Fitting a nanobody to the sheet of a YbgC/FadM thioesterase

A binding site built largely from β-strands poses a mixed chemical problem. Nonpolar side chains lie beside charged ones and beside backbone groups, so a binder has to cover the former without stripping water from polar atoms it cannot pair with. The target here is a YbgC/FadM family acyl-CoA thioesterase from Campylobacterales, and the site spans several strands and the C-terminal end of the chain shown. The binder is a nanobody of 115 residues. All structures and binding outcomes here are predicted, not measured.

Target sequence: MNIRVYYEDTDAGGIVYHTKYINFCERARSDIFFNNGMMPGIGEKSGFVVRKINADFLGSAKLGDLLTVKNTLLQLKRSSAILLQEIYREKEKLFGMEIVLVYMENGRVSRIPEKFRTLFSTTEE

Starting nanobody: QLQLVESGGGLVQAGGSMRLSCAASRNVDIYWMGWHRQAPGKQRELVAKIVGDVTFYADSVKGRFTISRDNTKNTVYLQMNSLKVEDTAVYYCAAIVKGGRTRYWGQGTQVTVSS

A model of the two together, with the target as the first chain:
């Protein structure tokens, strides 16, 4: 997934504010579903919640940069998944995070639906 | 630092079989292991990956290649059957470990398929 850095992503000095990298990763996760004609949940009361993020801020992006977000499945259990999400400017890695996702249905931890398990297994970066 | 060591490459005739192995230098929890390849003049591409008991194969190798792992040896294998000249490439093993936020790469092993 490619993301252009605009003014709204930067501070006064034209440097991307560090929380925006997490937002860029969220957009990339959502695109896994959207690019396959899916929503990231089934109905109104189901979907993934974030349980944990471990992140490294390795470099800075600035206004006008073109960034690439790469998603890699690290673990797929009954009700949880772990992704590695990396942000590059060309070949330079600027950000990396492990993110733990848990599937919830009606306020309870539930098995990840088979179509989403398939979607995660076939996602490639 | 984790090191990955590939073995099993070489020369094989089209229609033949070959098995690649990749061993991790330490006994660590490995989340993701896979094989990439790079043919002359082409970009590196994912061939196969294994995440727990979940596998993925590139369309060009489905039905011909099988990835497997031996967790007791921290080793991943790529069984390559019905080899084609187009499978000629340098094959790279890669891994992502628990707590690591980077992909580790092996040095690569040459596979050459002759007609």
């Amino acid at each position: 997934m490619n993301i252009r850095v605009y003014y709204e992503d930067t501070d006064a000095g034209g440097i991307v504010y560090h929380t925006k990298y997490i937002n860029f990763c969220e957009r990339a996760r959502s695109d896994i579903f959207f690019n396959n004609g899916m929503m990231p949940g089934i109905g109104e009361k189901s979907g993934f919640v974030v349980r944990k993020i471990n992140a490294d801020f390795l470099g800075s992006a600035k206004l006008g940069d073109l960034l690439t977000v790469k998603n890699t499945l690290l673990q797929l259990k009954r009700s949880s998944a772990i992704l590695l999400q990396e942000i590059y400017r060309e070949k330079e890695k600027l950000f990396g995070m492990e993110i733990v996702l848990v599937y919830m249905e009606n306020g309870r931890v539930s098995r990840i639906p088979e179509k989403f398990r398939t979607l995660f297994s076939t996602t490639e970066e | 630092q984790l090191q990955l060591v590939e073995s099993g490459g070489g020369l094989v005739q089209a229609g033949g079989s070959m098995r690649l192995s990749c061993a991790a230098s330490r006994n660590v929890d490995i989340y993701w292991m896979g094989w990439h390849r790079q043919a002359p003049g082409k970009q590196r591409e994912l061939v196969a990956k294994i995440v727990g008991d979940v596998t993925f194969y590139a369309d060009s190798v489905k039905g011909r290649f099988t990835i497997s792992r031996d967790n007791t040896k921290n080793t991943v294998y790529l069984q390559m059957n019905s080899l084609k000249v187009e499978d000629t490439a340098v094959y790279y093993c890669a891994a992502i470990v628990k707590g690591g936020r980077t992909r580790y790469w092996g040095q690569g092993t040459q596979v050459t398929v002759s007609s």

In the starting model, binder Tyr31, Val51 and Ile96, one from each CDR loop, gather around target Leu74. CDR2 also meets the target's Ser121 to Glu124, while CDR3 reaches target Asp56 and Glu98. Each design makes one mutation in the binder and is compared with the parent sequence, meaning the best design so far.

Design 1. Once Ile96→Val is in the sequence, predicted affinity is lower. In the parent sequence, this CDR3 isoleucine rests against target Leu74 and Leu84. Valine keeps the β-branch but is one carbon shorter, and the variant cannot be placed on the target with confidence. The extra reach of isoleucine probably helps it meet the two leucines, and Ile96 stays.

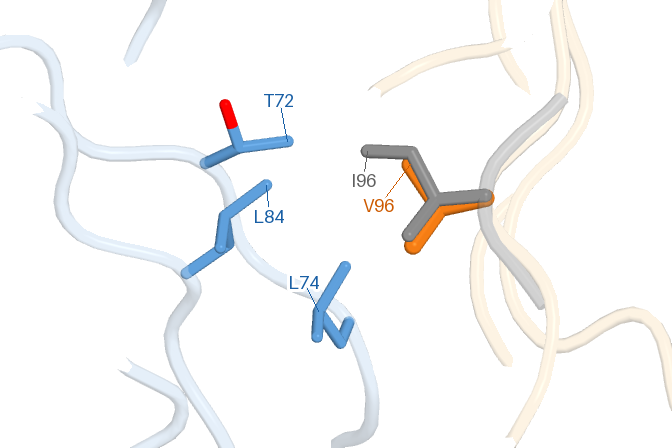
Ile96→Val overlaid on the parent pose, with the old side chain in gray, the new one in orange, and target Thr72, Leu74 and Leu84 in blue. The close-ups each come from a single predicted structure, whose polar contacts are dashed; some don't hold up in repeat predictions, and the text doesn't count them.

Design 2. Gly99→Asp weakens predicted binding. Gly99, in CDR3, makes a backbone hydrogen bond to target Glu98, whereas the aspartate variant has no dependable docking. Aspartate would bring a negative charge close to that glutamate and also restrict the backbone angles open to glycine. Either could be the cause, and the glycine is kept.

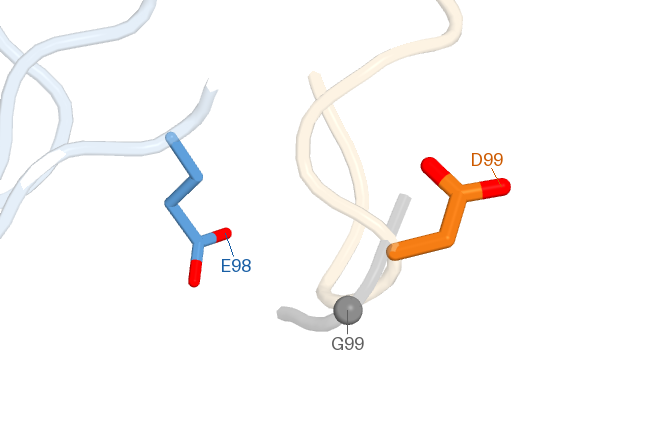
Gly99→Asp, shown with target Glu98.

Design 3. The complex bearing Trp32→Thr is predicted to be looser than that of the parent sequence. The CDR1 tryptophan lies against target Thr72; with threonine, the binder's placement becomes uncertain. A small polar side chain presumably cannot cover the surface that an indole ring does, so Trp32 remains.

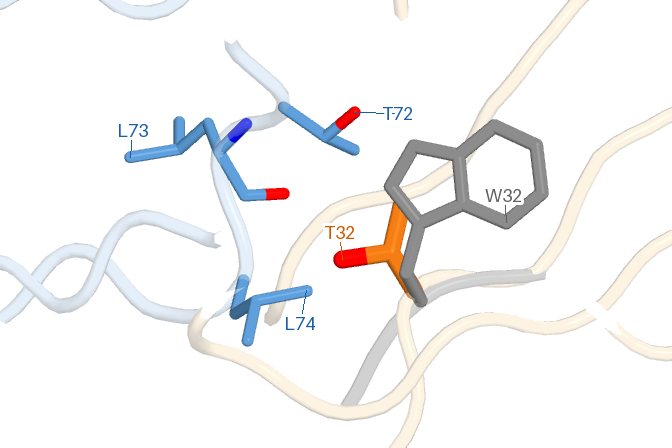
Trp32→Thr overlaid on the parent pose, with target Thr72, Leu73 and Leu74.

Design 4. For the Tyr31→Phe variant, we expect weaker binding than for the parent sequence. Tyr31 in CDR1 touches target Leu74. Phenylalanine keeps the ring and lacks only the hydroxyl, yet no reliable complex emerges. No hydrogen bond from that hydroxyl to the target is seen, so the contacts do not explain the result. The starting nanobody is still the parent sequence.

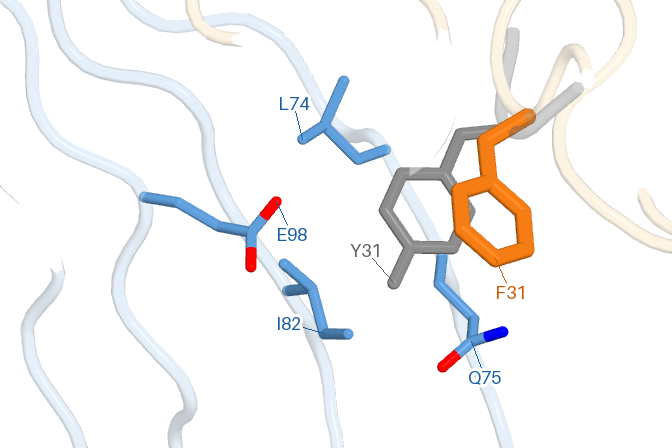
Tyr31→Phe, shown with target Leu74, Gln75, Ile82 and Glu98.

Design 5. With Phe56→Asn, binding to the target rises in the model. The CDR2 phenylalanine leans on target Thr122, while asparagine instead forms a hydrogen bond to the backbone of target Ser121. Elsewhere, binder Tyr31 gains contact with target Ile82. Backbone groups near the end of a helix often lack partners, which may be why a small amide suits this spot. Asn56 is carried forward.

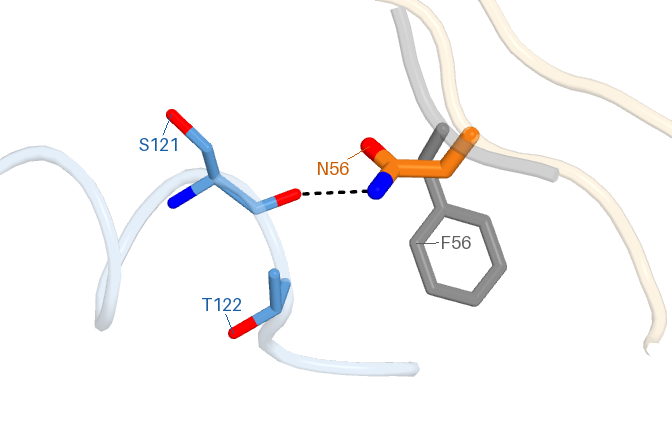
Phe56→Asn, shown with target Ser121 and Thr122.

Design 6. For Arg101→Tyr, the model expects binding to fall sharply. This CDR3 arginine stretches across target Asn54, Asp56, Leu84, Met97 and Glu98, forming a salt bridge with Asp56 and a backbone hydrogen bond to target Lys93. The tyrosine variant settles into no trustworthy arrangement. A broad, rigid ring may fit poorly where an aliphatic chain can adapt, and the mutation is dropped.

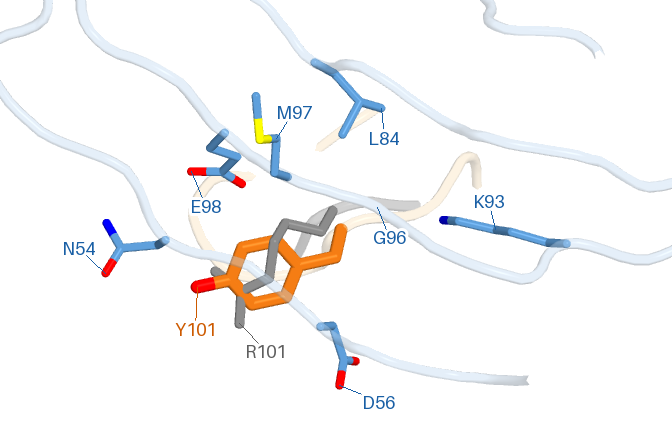
Arg101→Tyr, shown with target Asn54, Asp56, Leu84, Lys93, Met97 and Glu98.

Design 7. Once Val51→Lys is in place, computed affinity is much lower. Val51 in CDR2 sits against target Leu73 and Leu74, and with lysine there the model cannot position the binder convincingly. The likely difficulty is that a long, charged side chain would have to shed water to lie on a nonpolar patch. Valine stays.

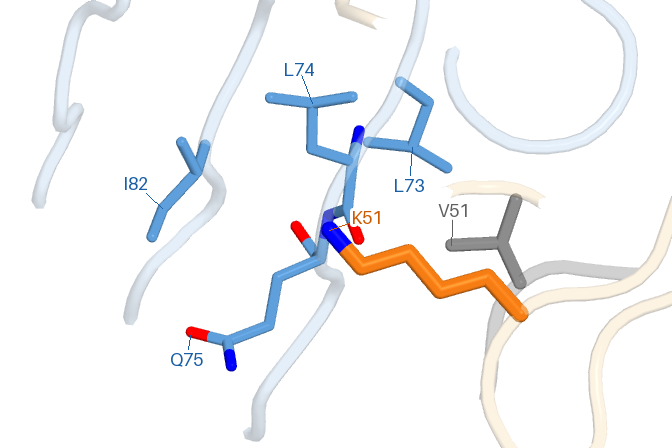
Val51→Lys overlaid on the parent pose, with target Leu73, Leu74, Gln75 and Ile82.

Design 8. Trp32→Pro greatly weakens modelled binding. The ring that covers target Thr72 is removed, and the docking is again uncertain. Proline also lacks a backbone NH and could distort CDR1. Since threonine fares poorly here too, loss of the large aromatic surface is the simplest shared explanation, and tryptophan is retained.

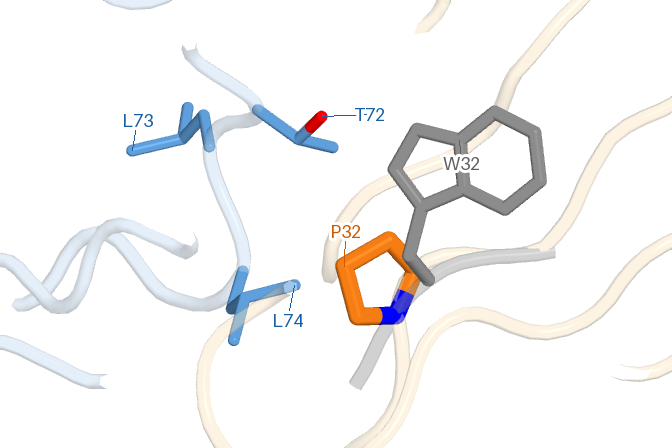
Trp32→Pro overlaid on the parent pose, with target Thr72, Leu73 and Leu74.

Design 9. The complex bearing Lys98→His is predicted to be far looser than that of the parent sequence. Lys98 in CDR3 only grazes target Glu98, yet the histidine variant yields no well-defined complex. So slight a contact does not account for so large a loss, although attraction to the glutamate or an effect on loop shape might contribute. Lys98 is kept.

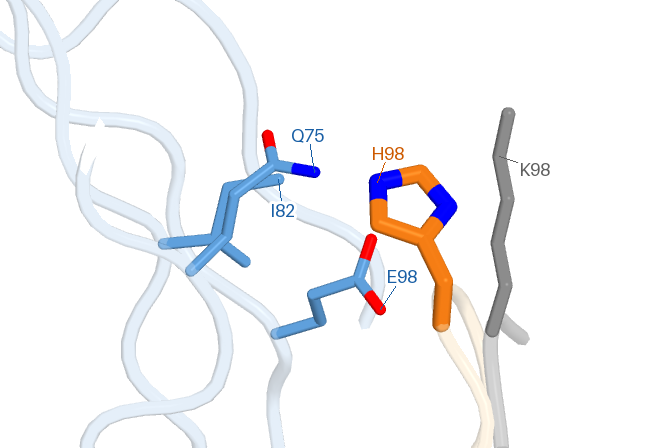
Lys98→His, shown with target Gln75, Ile82 and Glu98.

Design 10. For the Arg103→Asn variant, we expect much weaker binding. In the parent sequence, this CDR3 arginine hydrogen-bonds to target Thr72 and lies along target Glu125, with which it forms a salt bridge. The variant has no secure placement. Asparagine is short and neutral, so it probably supplies neither the reach nor the charge pairing, and Arg103 remains.

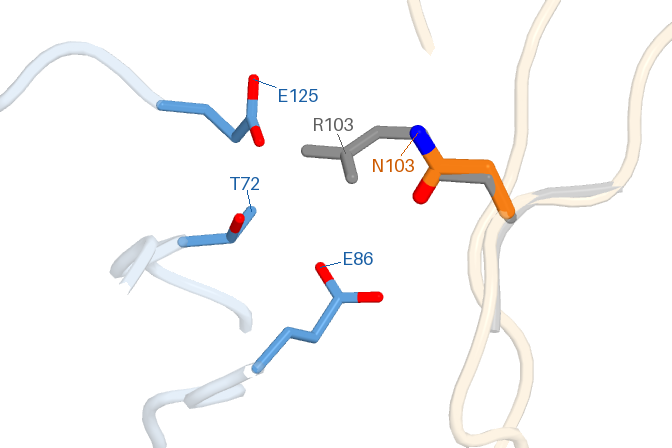
Arg103→Asn overlaid on the parent pose, with target Thr72, Glu86 and Glu125.

Design 11. With Arg101→Leu, modelled binding rises. Leucine keeps the contacts with target Asp56, Met97 and Glu98 and the backbone hydrogen bond to target Lys93, and it adds target Ala55. It gives up the salt bridge and the contacts with target Asn54 and Leu84, while binder Lys49 loses its hydrogen bond to the backbone of target Thr123. The charge at position 101 thus seems dispensable. Read alongside the tyrosine result, this suggests that the position favors aliphatic packing. Leu101 joins Asn56 in the parent sequence.

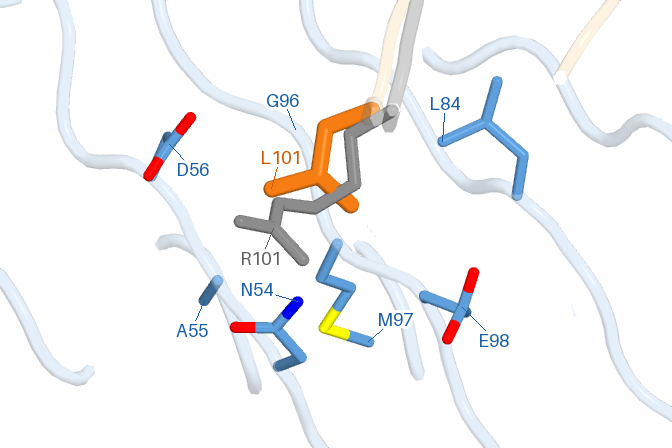
Arg101→Leu, shown with target Asn54, Ala55, Asp56, Leu84, Met97 and Glu98.

Design 12. For Gly100→Ser, the model expects binding to hold about level. Gly100 in CDR3 has no lasting contact with the target, and serine merely brushes target Asp56. There appears to be room for a small side chain but little for it to do. The parent sequence keeps glycine.

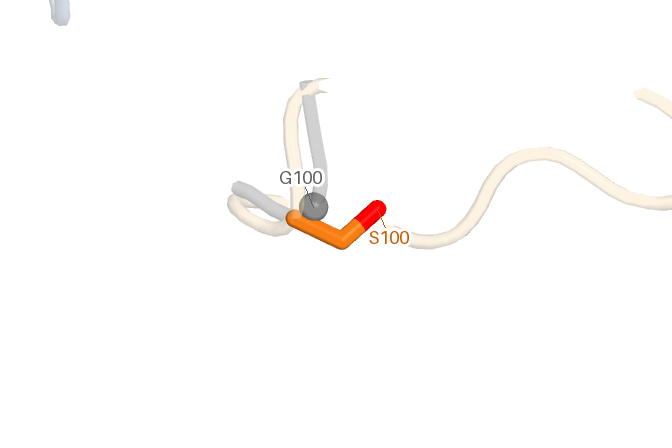
Gly100→Ser, with no target residue near enough to be drawn.

Design 13. Once Val54→Ile is in the sequence, predicted affinity is much higher. The CDR2 valine scarcely reaches target Ser121, whereas isoleucine fits against both that serine and target Leu76. Binder Lys49 also regains its hydrogen bond to the backbone of target Thr123. The added carbon plausibly fills a gap between strand and helix and helps seat CDR2. Ile54 is carried forward.

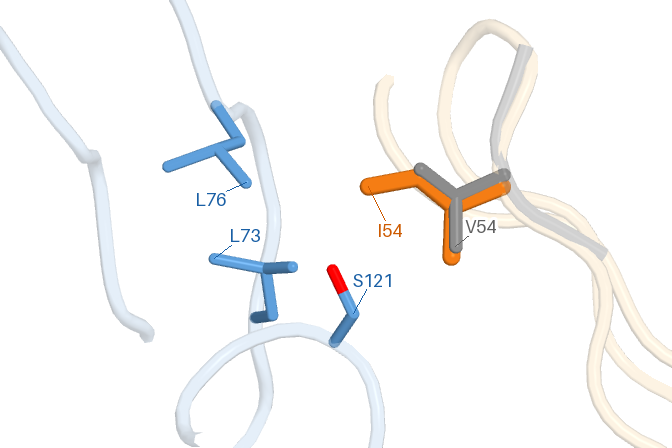
Val54→Ile, shown with target Leu73, Leu76 and Ser121.

Design 14. Ile54→Thr sharply weakens predicted binding. Threonine loses target Leu76 and only skims target Ser121. Two CDR3 interactions go as well: the hydrogen bond from binder Gly99 to target Glu98, and the salt bridge from binder Arg103 to target Glu125. Valine, threonine and isoleucine are all β-branched, so length and nonpolar surface are probably what set isoleucine apart. It stays.

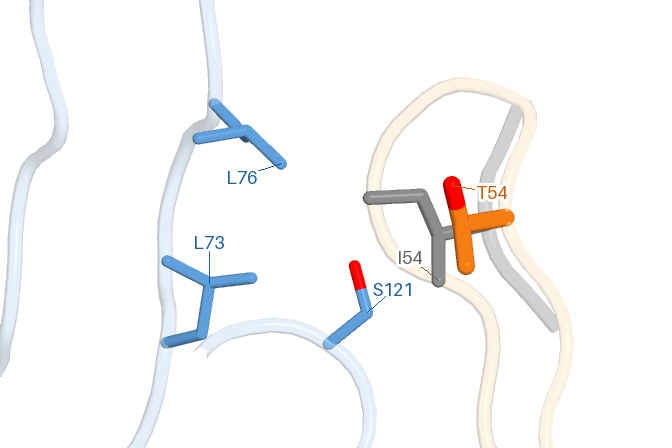
Ile54→Thr, shown with target Leu73, Leu76 and Ser121.

Design 15. The complex bearing Tyr31→Gln is computed to be far looser than that of the parent sequence. Tyrosine spans target Leu74 and Ile82, but glutamine meets only the leucine. Binder Gly99 loses its hydrogen bond to target Glu98, and a new salt bridge from binder Arg103 to target Glu86 does not compensate. Together with the phenylalanine result, this suggests that neither a ring nor a polar tip is enough alone. Tyr31 is retained.

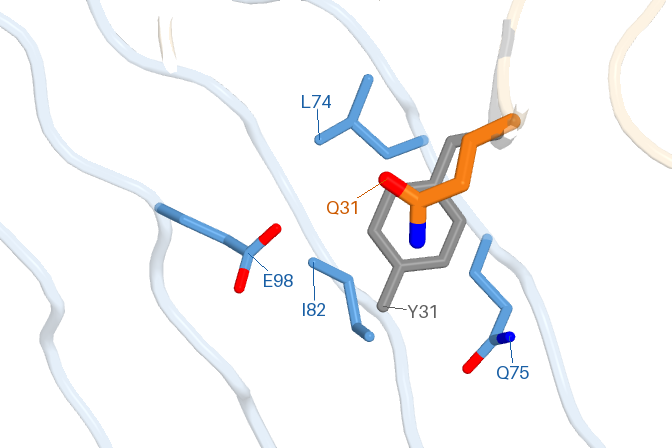
Tyr31→Gln, shown with target Leu74, Gln75, Ile82 and Glu98.

Design 16. For the Gly99→Arg variant, we expect much weaker binding. Arginine might seem a natural partner for target Glu98, but it finds no stable contact, and the backbone hydrogen bond disappears. Binder Tyr31 loses target Ile82, binder Leu101 trades target Asn54, which it touches in the current parent sequence, for target Leu84, and binder Arg103 pairs with target Glu86. Since side chains of both charges do worse here, the loop probably depends on glycine's small size or backbone freedom. The mutation is not kept.

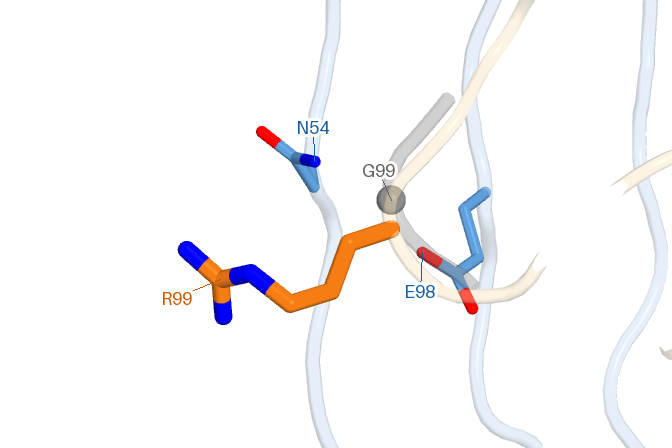
Gly99→Arg, shown with target Asn54 and Glu98.

The best design overall is design 13, which combines Phe56→Asn, Arg101→Leu and Val54→Ile. Its interface is modelled with confidence, and its predicted binding is far better than that of the starting nanobody.

Final sequence: QLQLVESGGGLVQAGGSMRLSCAASRNVDIYWMGWHRQAPGKQRELVAKIVGDITNYADSVKGRFTISRDNTKNTVYLQMNSLKVEDTAVYYCAAIVKGGLTRYWGQGTQVTVSS

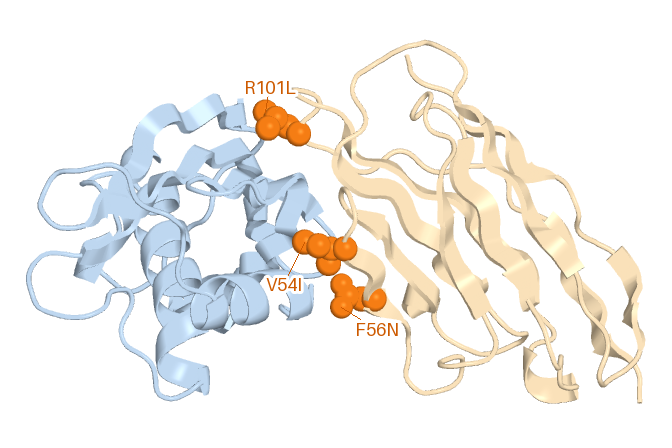
The whole final complex, with the target in pale blue, the binder in pale orange, and the changed side chains Ile54, Asn56 and Leu101 as orange spheres.

Against this target, the predictions favor close nonpolar packing around target Leu74, supplied by binder Tyr31, Val51 and Ile96, with the large ring of binder Trp32 over target Thr72. They also favor aliphatic side chains that extend this packing: binder Ile54 toward target Leu76, and binder Leu101 across target Ala55 and Met97.

The favored polar groups each have a definite partner. Binder Asn56 and Lys49 hydrogen-bond to the backbone of target Ser121 and Thr123, respectively. Target Glu125 takes salt bridges from binder Lys49 and Arg103 and a hydrogen bond from binder Trp32, while the backbone of binder Gly99 engages target Glu98.

In the binder, the predictions argue against smaller side chains at 32, 54, 96 and 103, lysine at 51, aromatic rings at 56 and 101, and charged side chains at 99. They favor leaving Tyr31 and Lys98 as they are, although the contacts only partly explain why, and they tolerate serine at 100 without rewarding it.